How can a small helical protein grip a surface where oily side chains lie among charged ones? Covering the first sheds water favorably, but covering the second is costly unless they find new partners. That is the problem posed by this target, a DUF1824 family protein from Cyanobacteriota, or possibly one domain of it. All structures and binding effects here are computed, not measured.

Target: MAVTQTDIRQVQTMVDTIVSHKAWGASLGVGSFITLEFGNPLPSNGEHQQTHGEWHLWIYCCAWRIEEGNEVLASSEDPRAKIELAVRRLEGLALNSIQLMPPAWDTVFNFDEEVFLRSFSIYSEESEHWMLYMPNGKVLSVGPGSSWSCESSALANYVV

Starting binder: KKISEEELEKILEKLQKQFDKYKPYFGNYDSFMKIFFESIEEIKKDYPGISHKDVNRLFYYVLFRR

Backbone model:
């Protein structure tokens, strides 16, 4: 299905809700997954649960690069120690803007201090590139291919 | 194509057990991705009405409880 101007506007409106918030809890998950939190911390309901923000951004199955000024700090294929340092660079930075590049939804997250997180689509089927969990209980997902969705994350969604 | 509450609970238990079993070996991308994809394929085999995307989301719930 072709990406429409309405699709672009809808996705842009949802991601813009995190603009001006500072990233916190910047973390490298298993492999090269990046997770960032925005907004107020949500209450924890488990002893070993990591605290999450009102918005939770997960850079998932895609290639990515973190840049500062005219320098590449790390790319998703670099050794873990190098990418861990680059991911920590995002901590405390405000998000100034988000540029979406349809049809594949390559995305640039523009932070303070000339720091950029660029995500690149590498899957046309099955795997999302990134997801944004939002305070309204919905998850904005982009990818695979040209697809996007905004669906509730509630477990009841999966039950007849 | 949804599943019963009983099936959902069994899937979540299976995903949690697989995560817990291999958690001490995390820290290597290849090992995690192997566990991750094998868990998805087993669930899809045992519950053919559930999509790859849905299993992926359930695994995310197990990891982050969100």
């Amino acid at each position: 299905m072709a990406v429409t101007q309405t699709d672009i506007r809808q996705v842009q409106t949802m991601v813009d809700t995190i603009v001006s918030h500072k990233a916190w809890g910047a973390s490298l998950g298993v492999g090269s997954f990046i997770t960032l939190e925005f907004g107020n911390p949500l209450p924890s309901n488990g002893e070993h649960q990591q605290t999450h923000g009102e918005w939770h951004l997960w850079i998932y199955c895609c290639a990515w690069r973190i840049e500062e000024g005219n320098e590449v700090l790390a790319s998703s294929e670099d050794p873990r120690a190098k990418i861990e340092l680059a991911v920590r660079r995002l901590e405390g930075l405000a998000l100034n803007s988000i540029q979406l590049m349809p049809p594949a939804w390559d995305t640039v997250f523009n932070f303070d201090e000339e720091v950029f997180l660029r995500s690149f689509s590498i899957y046309s089927e099955e795997s999302e590139h990134w997801m944004l969990y939002m305070p309204n209980g919905k998850v904005l997902s982009v990818g695979p291919g040209s697809s996007w969705s905004c669906e509730s994350s509630a477990l009841a969604n999966y039950v007849v | 194509k949804k599943i019963s509450e009983e099936e959902l609970e069994k899937i979540l238990e299976k995903l949690q057990k697989q995560f817990d079993k291999y958690k001490p070996y995390f820290g290597n991308y290849d090992s995690f991705m192997k566990i991750f994809f094998e868990s998805i394929e087993e669930i899809k085999k045992d519950y053919p009405g559930i999509s790859h995307k849905d299993v992926n989301r359930l695994f995310y719930y197990v990891l982050f409880r969100r």

Each trial alters the baseline, the best design so far. Changes are always in the binder, and the partners they touch belong to the target.

The starting binder has no reliable pose to read contacts from. What does I3L/Y29V/M33R/R57K do?

Prediction: Binding is improved, and this becomes the baseline. L3 pairs its backbone with target Y158 and V160, and V29 rests on C61 and Y123. R33 and K57 form salt bridges with E126 and E151. Matching these acids plausibly helps, though no change is isolated.

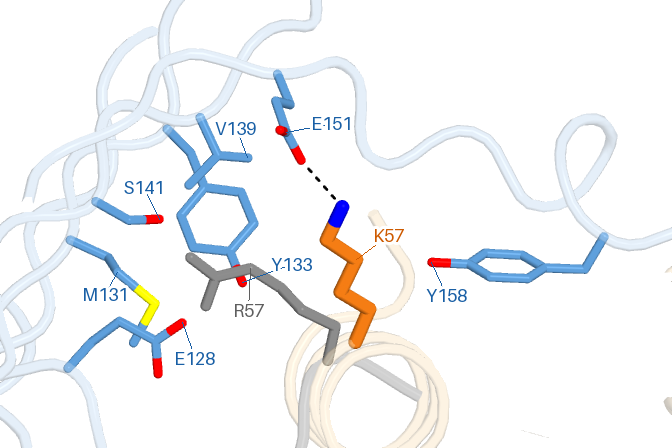
R57K near target E151 and Y158, with the old side chain gray, the new one orange and target residues blue. The close-ups each come from a single predicted structure, whose polar contacts are dashed; some don't hold up in repeat predictions, and the text doesn't count them.

Binder F19 rests on V30, G27 grazes G31, and F32 lies against target F33 and Y60. What about F19W/G27A/F32I?

Prediction: The variant ranks worse, with no dependable pose. Losing a flat ring or a flexible glycine could be responsible, as could the bulkier tryptophan.

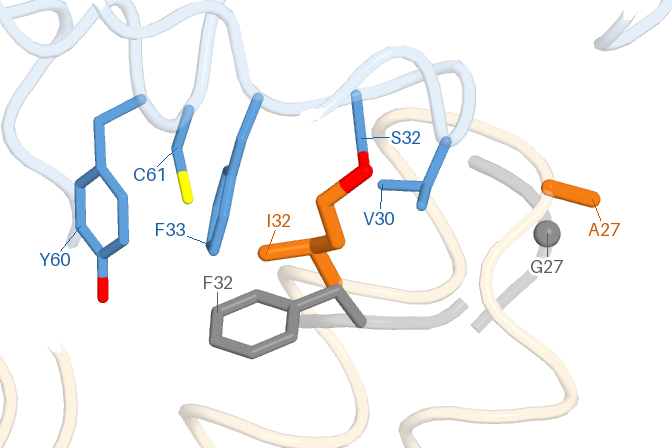
F32I and G27A near target V30, F33 and Y60.

In the third helix, binder Y60 touches target W58, Y60 and M131 and hydrogen-bonds to E128. F64 contacts T35, H52, H56, W58 and Y133, and R65 meets Q49. How does Y60I/F64Y/R65N fare?

Prediction: The modelled interaction gets much stronger, and all three changes are kept. I60 covers target W58, Y60 and M131, while binder N56 takes over the bond to E128. Y64 packs against target H52, H56 and Y133, with a backbone hydrogen bond to H52, and N65 has no steady partner. Compact isoleucine may suit the hydrophobic patch, but the credit belongs to the set.

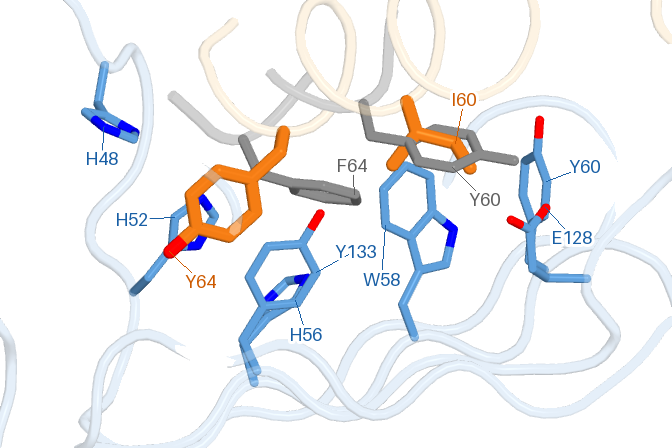
F64Y and Y60I near target H52, W58, Y60 and Y133.

Binder F32 now touches target F33, Y60 and C61. What does a hydroxyl do, in F32Y?

Prediction: Binding is essentially unchanged, so the baseline stands. Y32 keeps those contacts and hydrogen-bonds to target Y60, perhaps only replacing bonds to water.

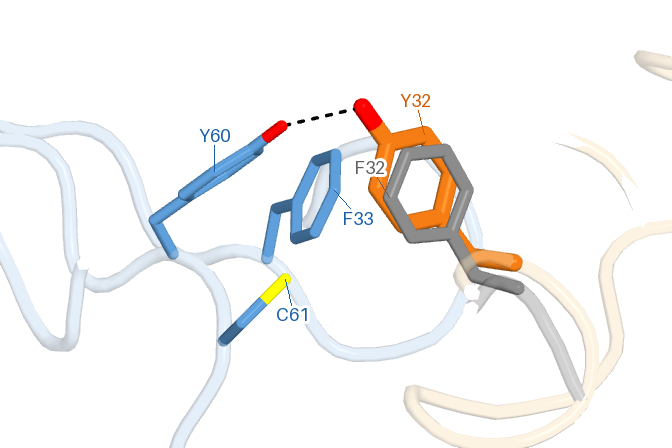
F32Y beside target F33, Y60 and C61.

The binder's terminal R66 pairs its backbone with Q49. What follows from R66Q?

Prediction: The effect is positive, and Q66 is kept. It only brushes Q49 and Q50, while binder R33 gains a bond to the E126 backbone and L12 replaces L8 against L155. The benefit may therefore be indirect.

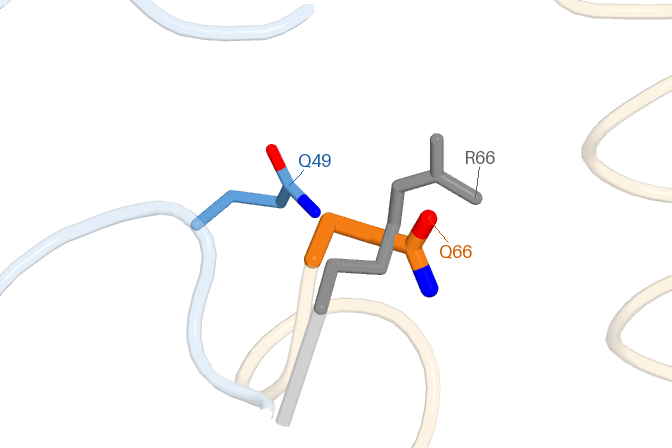
R66Q near target Q49.

Binder D30 hardly reaches Y123. What happens with the large ring of D30W?

Prediction: The ranking is about the same, and D30 stays. Tryptophan also just grazes Y123, suggesting that this position lies at the interface's edge.

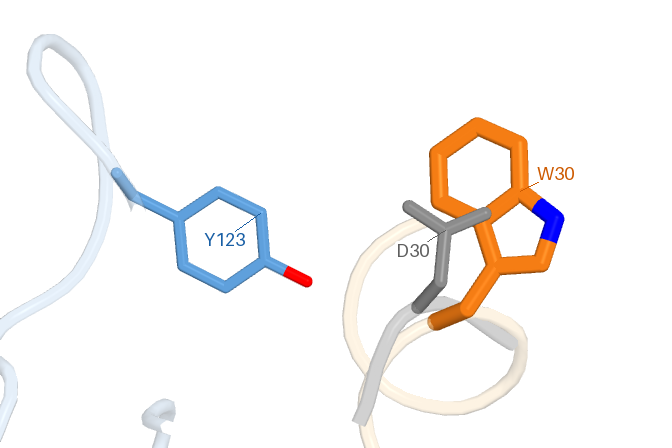
D30W near target Y123.

Binder L3 makes backbone hydrogen bonds with Y158 and V160. Does L3K matter?

Prediction: Binding is reduced. K3 still packs against Y158 and hydrogen-bonds to it, but the backbone pairing disappears, as do binder K2's contacts with V159 and V160. Lysine seems to unsettle this short stretch.

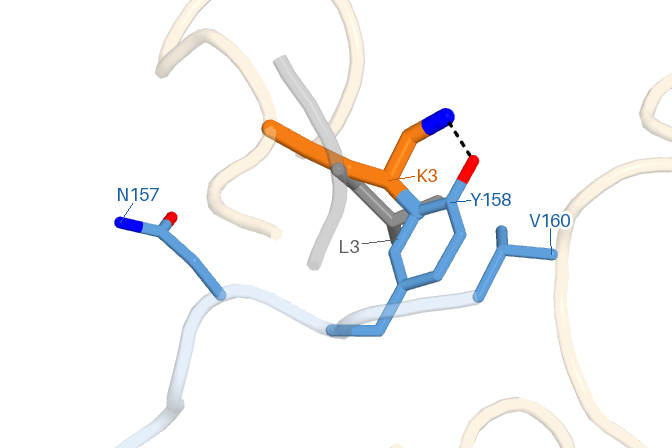
L3K near target Y158 and V160.

Binder N28 bonds to the S76 backbone and touches E77, V29 rests on C61 and Y123, H52 bonds to E126, and L63 covers target W58 and Y60. What comes of N28R/V29F/H52L/L63D?

Prediction: The effect is strongly negative, and no convincing pose remains. Charge against aromatic rings is one suspect. Another is the large ring at 29, since the poorly posed starting binder also has one.

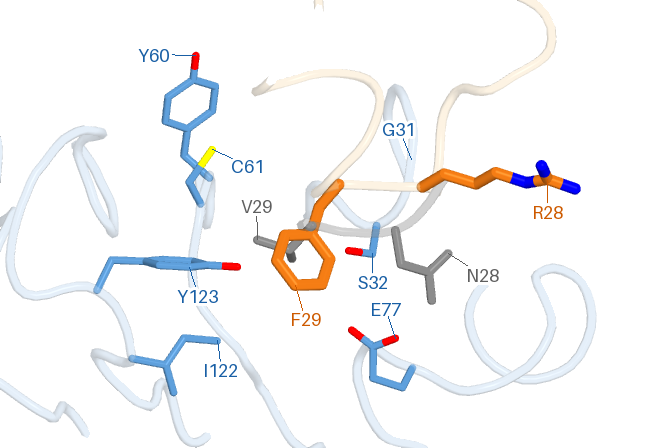
V29F and N28R near target C61, E77 and Y123, with the variant laid onto the earlier pose.

Binder L3 pairs with Y158 and V160, N56 bonds to E128, I60 covers the W58 patch, and Q66 brushes Q49 and Q50. Where does L3V/N56H/I60Y/Q66N land?

Prediction: It ranks far worse. V3 preserves the pairing and N66 makes a backbone bond to Q50. H56 loses the bond to E128, which binder Y60 reclaims. This reverses part of the earlier large gain, hinting that I60 with N56 fits better, though the four changes remain entangled.

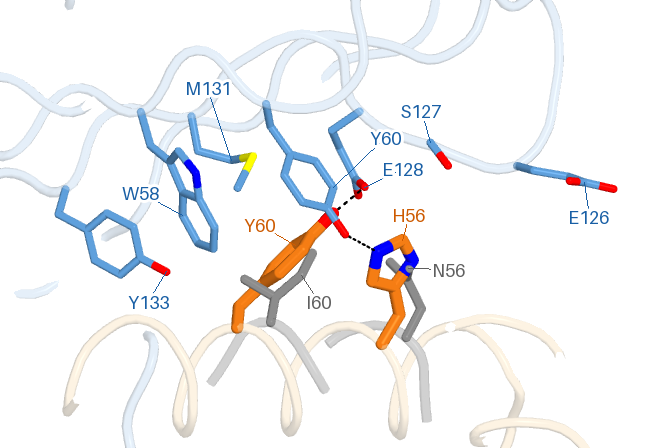
I60Y and N56H near target W58, Y60, E128 and M131.

Binder Y61 lies on L155. What if Y61F removes its hydroxyl?

Prediction: The modelled interaction holds about level, and Y61 stays. F61 also lies on L155, so the hydroxyl appears dispensable.

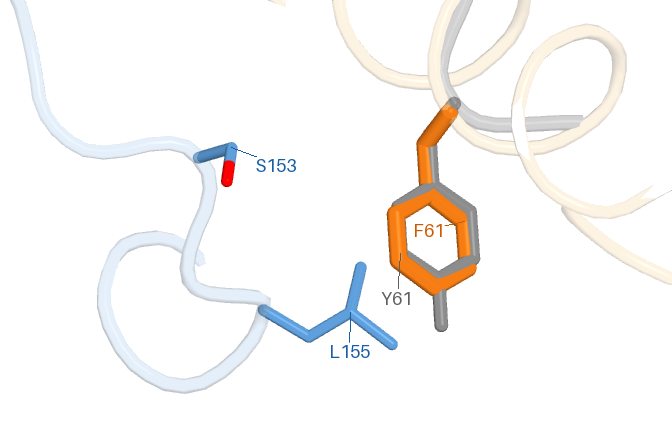
Y61F beside target S153 and L155.

Binder F26 touches V30, N28 meets S76 and E77, F32 lies on target F33, Y60 and C61, and K57 pairs with E151. What does F26T/N28Q/F32H/K57I bring?

Prediction: Binding is sharply reduced. T26 moves to R80, Q28 makes only faint contacts, and H32 leaves target Y60 and C61 for G31 and S32. I57 touches Y158, while E151 loses its salt bridges to both binder lysines, 53 and 57. Lost packing and charge pairing probably both count.

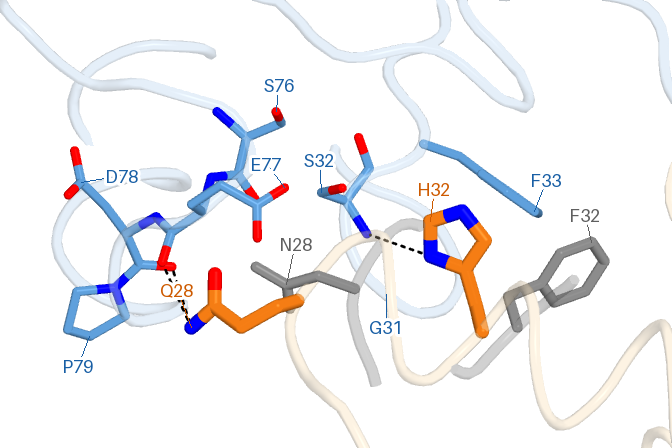
F32H and N28Q near target S32, F33, S76 and E77.

Return to binder Y61, on L155. How does Y61E compare?

Prediction: The modelled interaction gets much weaker. E61 touches S153 and L155, but a carboxylate is a poor partner for leucine. Since phenylalanine is tolerated, the position likely needs nonpolar surface.

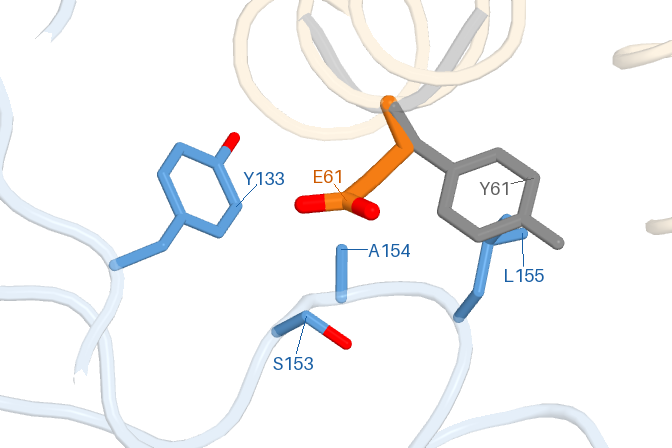
Y61E near target S153 and L155.

Binder F19, in the first helix, rests on V30. What is the effect of F19Y?

Prediction: This ranks better and becomes the baseline. Y19 makes only slight contact with V30, so the contacts do not explain the gain.

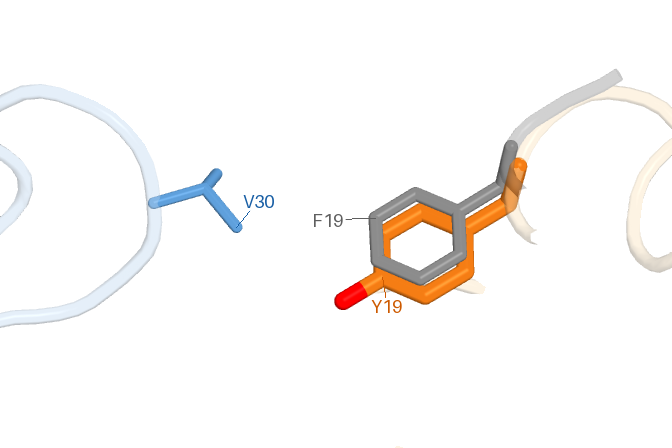
F19Y near target V30.

Binder N28 now grazes E77, H52 bonds to E126, L58 touches Y158, and L63 touches W58. What about N28H/H52K/L58M/L63A?

Prediction: The effect is negative. H28 bonds to the E77 backbone, K52 forms a salt bridge with E126, and M58 and A63 keep their partners. However, binder R33 loses its bond to the E126 backbone and K53 its bridge to E151. The new bonds may merely displace old ones.

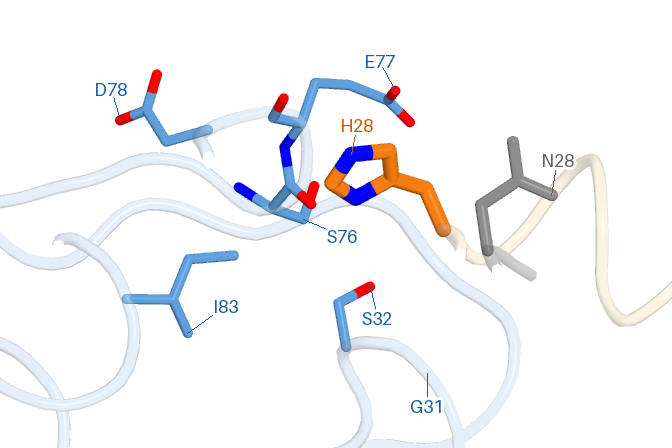
N28H near target S76 and E77.

Binder F32 still lies on target F33, Y60 and C61. How does F32Y fare on the present baseline?

Prediction: Binding is reduced this time. The hydrogen bond to target Y60 returns, but binder R33 loses its packing against S127. The hydroxyl's effect apparently depends on the rest of the binder.

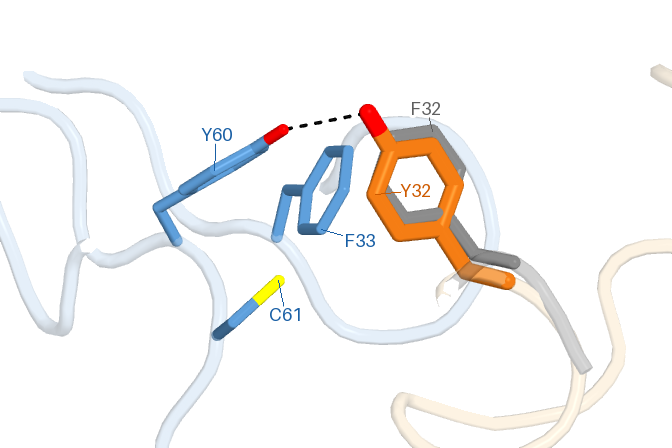
F32Y beside target F33, Y60 and C61.

Binder D30 grazes Y123, F32 holds its aromatic patch, R33 bonds to E126 and S127, and F37 rests on E126. What results from D30P/F32Y/R33M/F37K?

Prediction: The modelled interaction gets weaker. P30 makes little contact, Y32 bonds to target Y60, and K37 forms a salt bridge with E126. M33 packs on C61 and Y123 but cannot replace arginine's hydrogen bonds. That may hurt, although F32Y alone is already unfavorable.

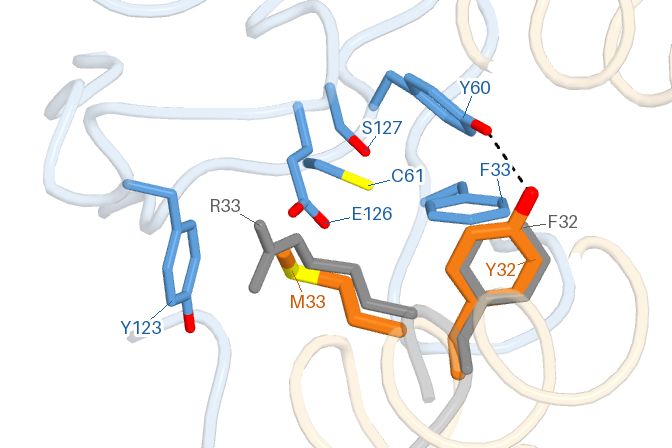
R33M and F32Y near target Y60, C61, Y123 and E126.

Binder K1 has no steady partner, L8 skims L155 and V159, and F32 sits as before. What of K1Q/L8V/F32Y?

Prediction: It ranks worse. Q1 and V8 only brush V160 and V159, respectively. Y32 again bonds to target Y60, and binder R33 again loses packing against S127, so F32Y may suffice to explain the result.

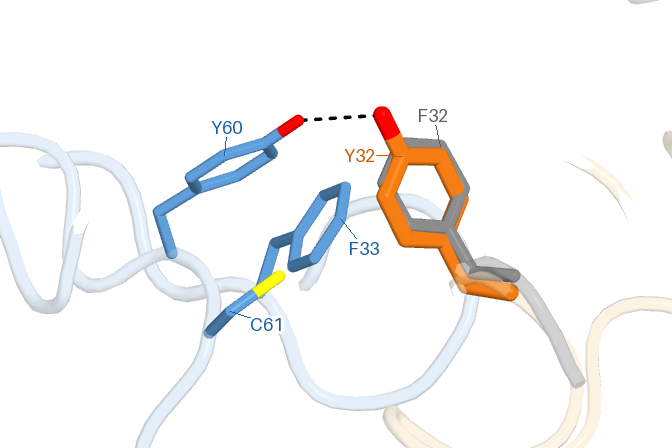
F32Y among target F33, Y60 and C61.

Binder L3 pairs with Y158 and V160, F32 covers its patch, Y61 lies on L155, and Q66 skims H48, Q49 and Q50. What does L3P/F32L/Y61L/Q66F do?

Prediction: Binding is greatly reduced, with no trustworthy pose. Proline lacks the backbone NH for pairing, and two interface rings are gone. Any of these could contribute.

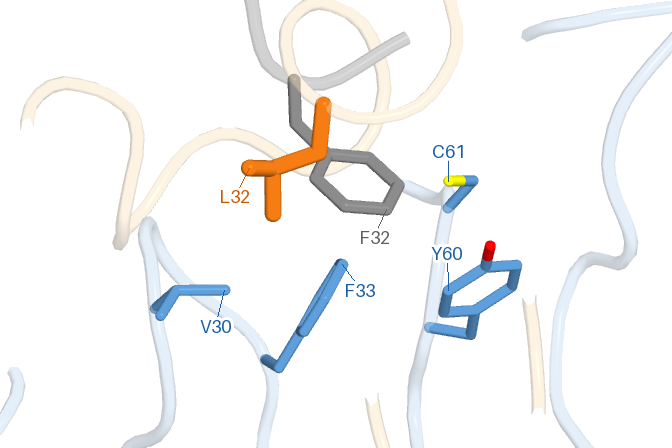
F32L near target F33, Y60 and C61, with the variant laid onto the earlier pose.

The best design is thus the baseline established by F19Y, carrying I3L/F19Y/Y29V/M33R/R57K/Y60I/F64Y/R65N/R66Q. It ranks far better than the start and has a confidently predicted interface.

Final binder: KKLSEEELEKILEKLQKQYDKYKPYFGNVDSFRKIFFESIEEIKKDYPGISHKDVNKLFIYVLYNQ

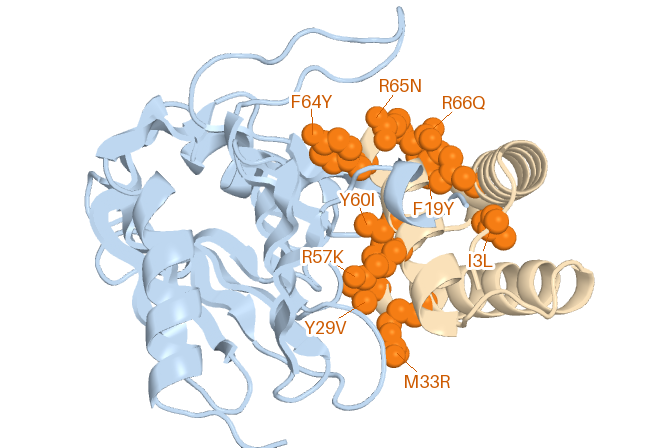
The final complex, with the target pale blue, the binder pale orange and side chains that differ from the start as orange spheres.

So what does this target want? The predictions favor hydrophobic cover: binder V29 and F32 around target C61, I60 and L63 on target W58, Y64 against target H56 and Y133, and an aromatic ring at binder position 61 on L155. Around these, they favor partners for the target's acids: binder R33 and H52 at E126, N56 at E128, and K53 and K57 at E151. Many of these preferences rest on grouped changes or contacts alone.

Single changes give firmer support to binder Y19 and Q66, and to L3, whose backbone pairs with the target's tail. The predictions disfavor lysine at binder position 3, glutamate at 61 and, in the final setting, tyrosine at 32, where an extra hydrogen bond brings no gain.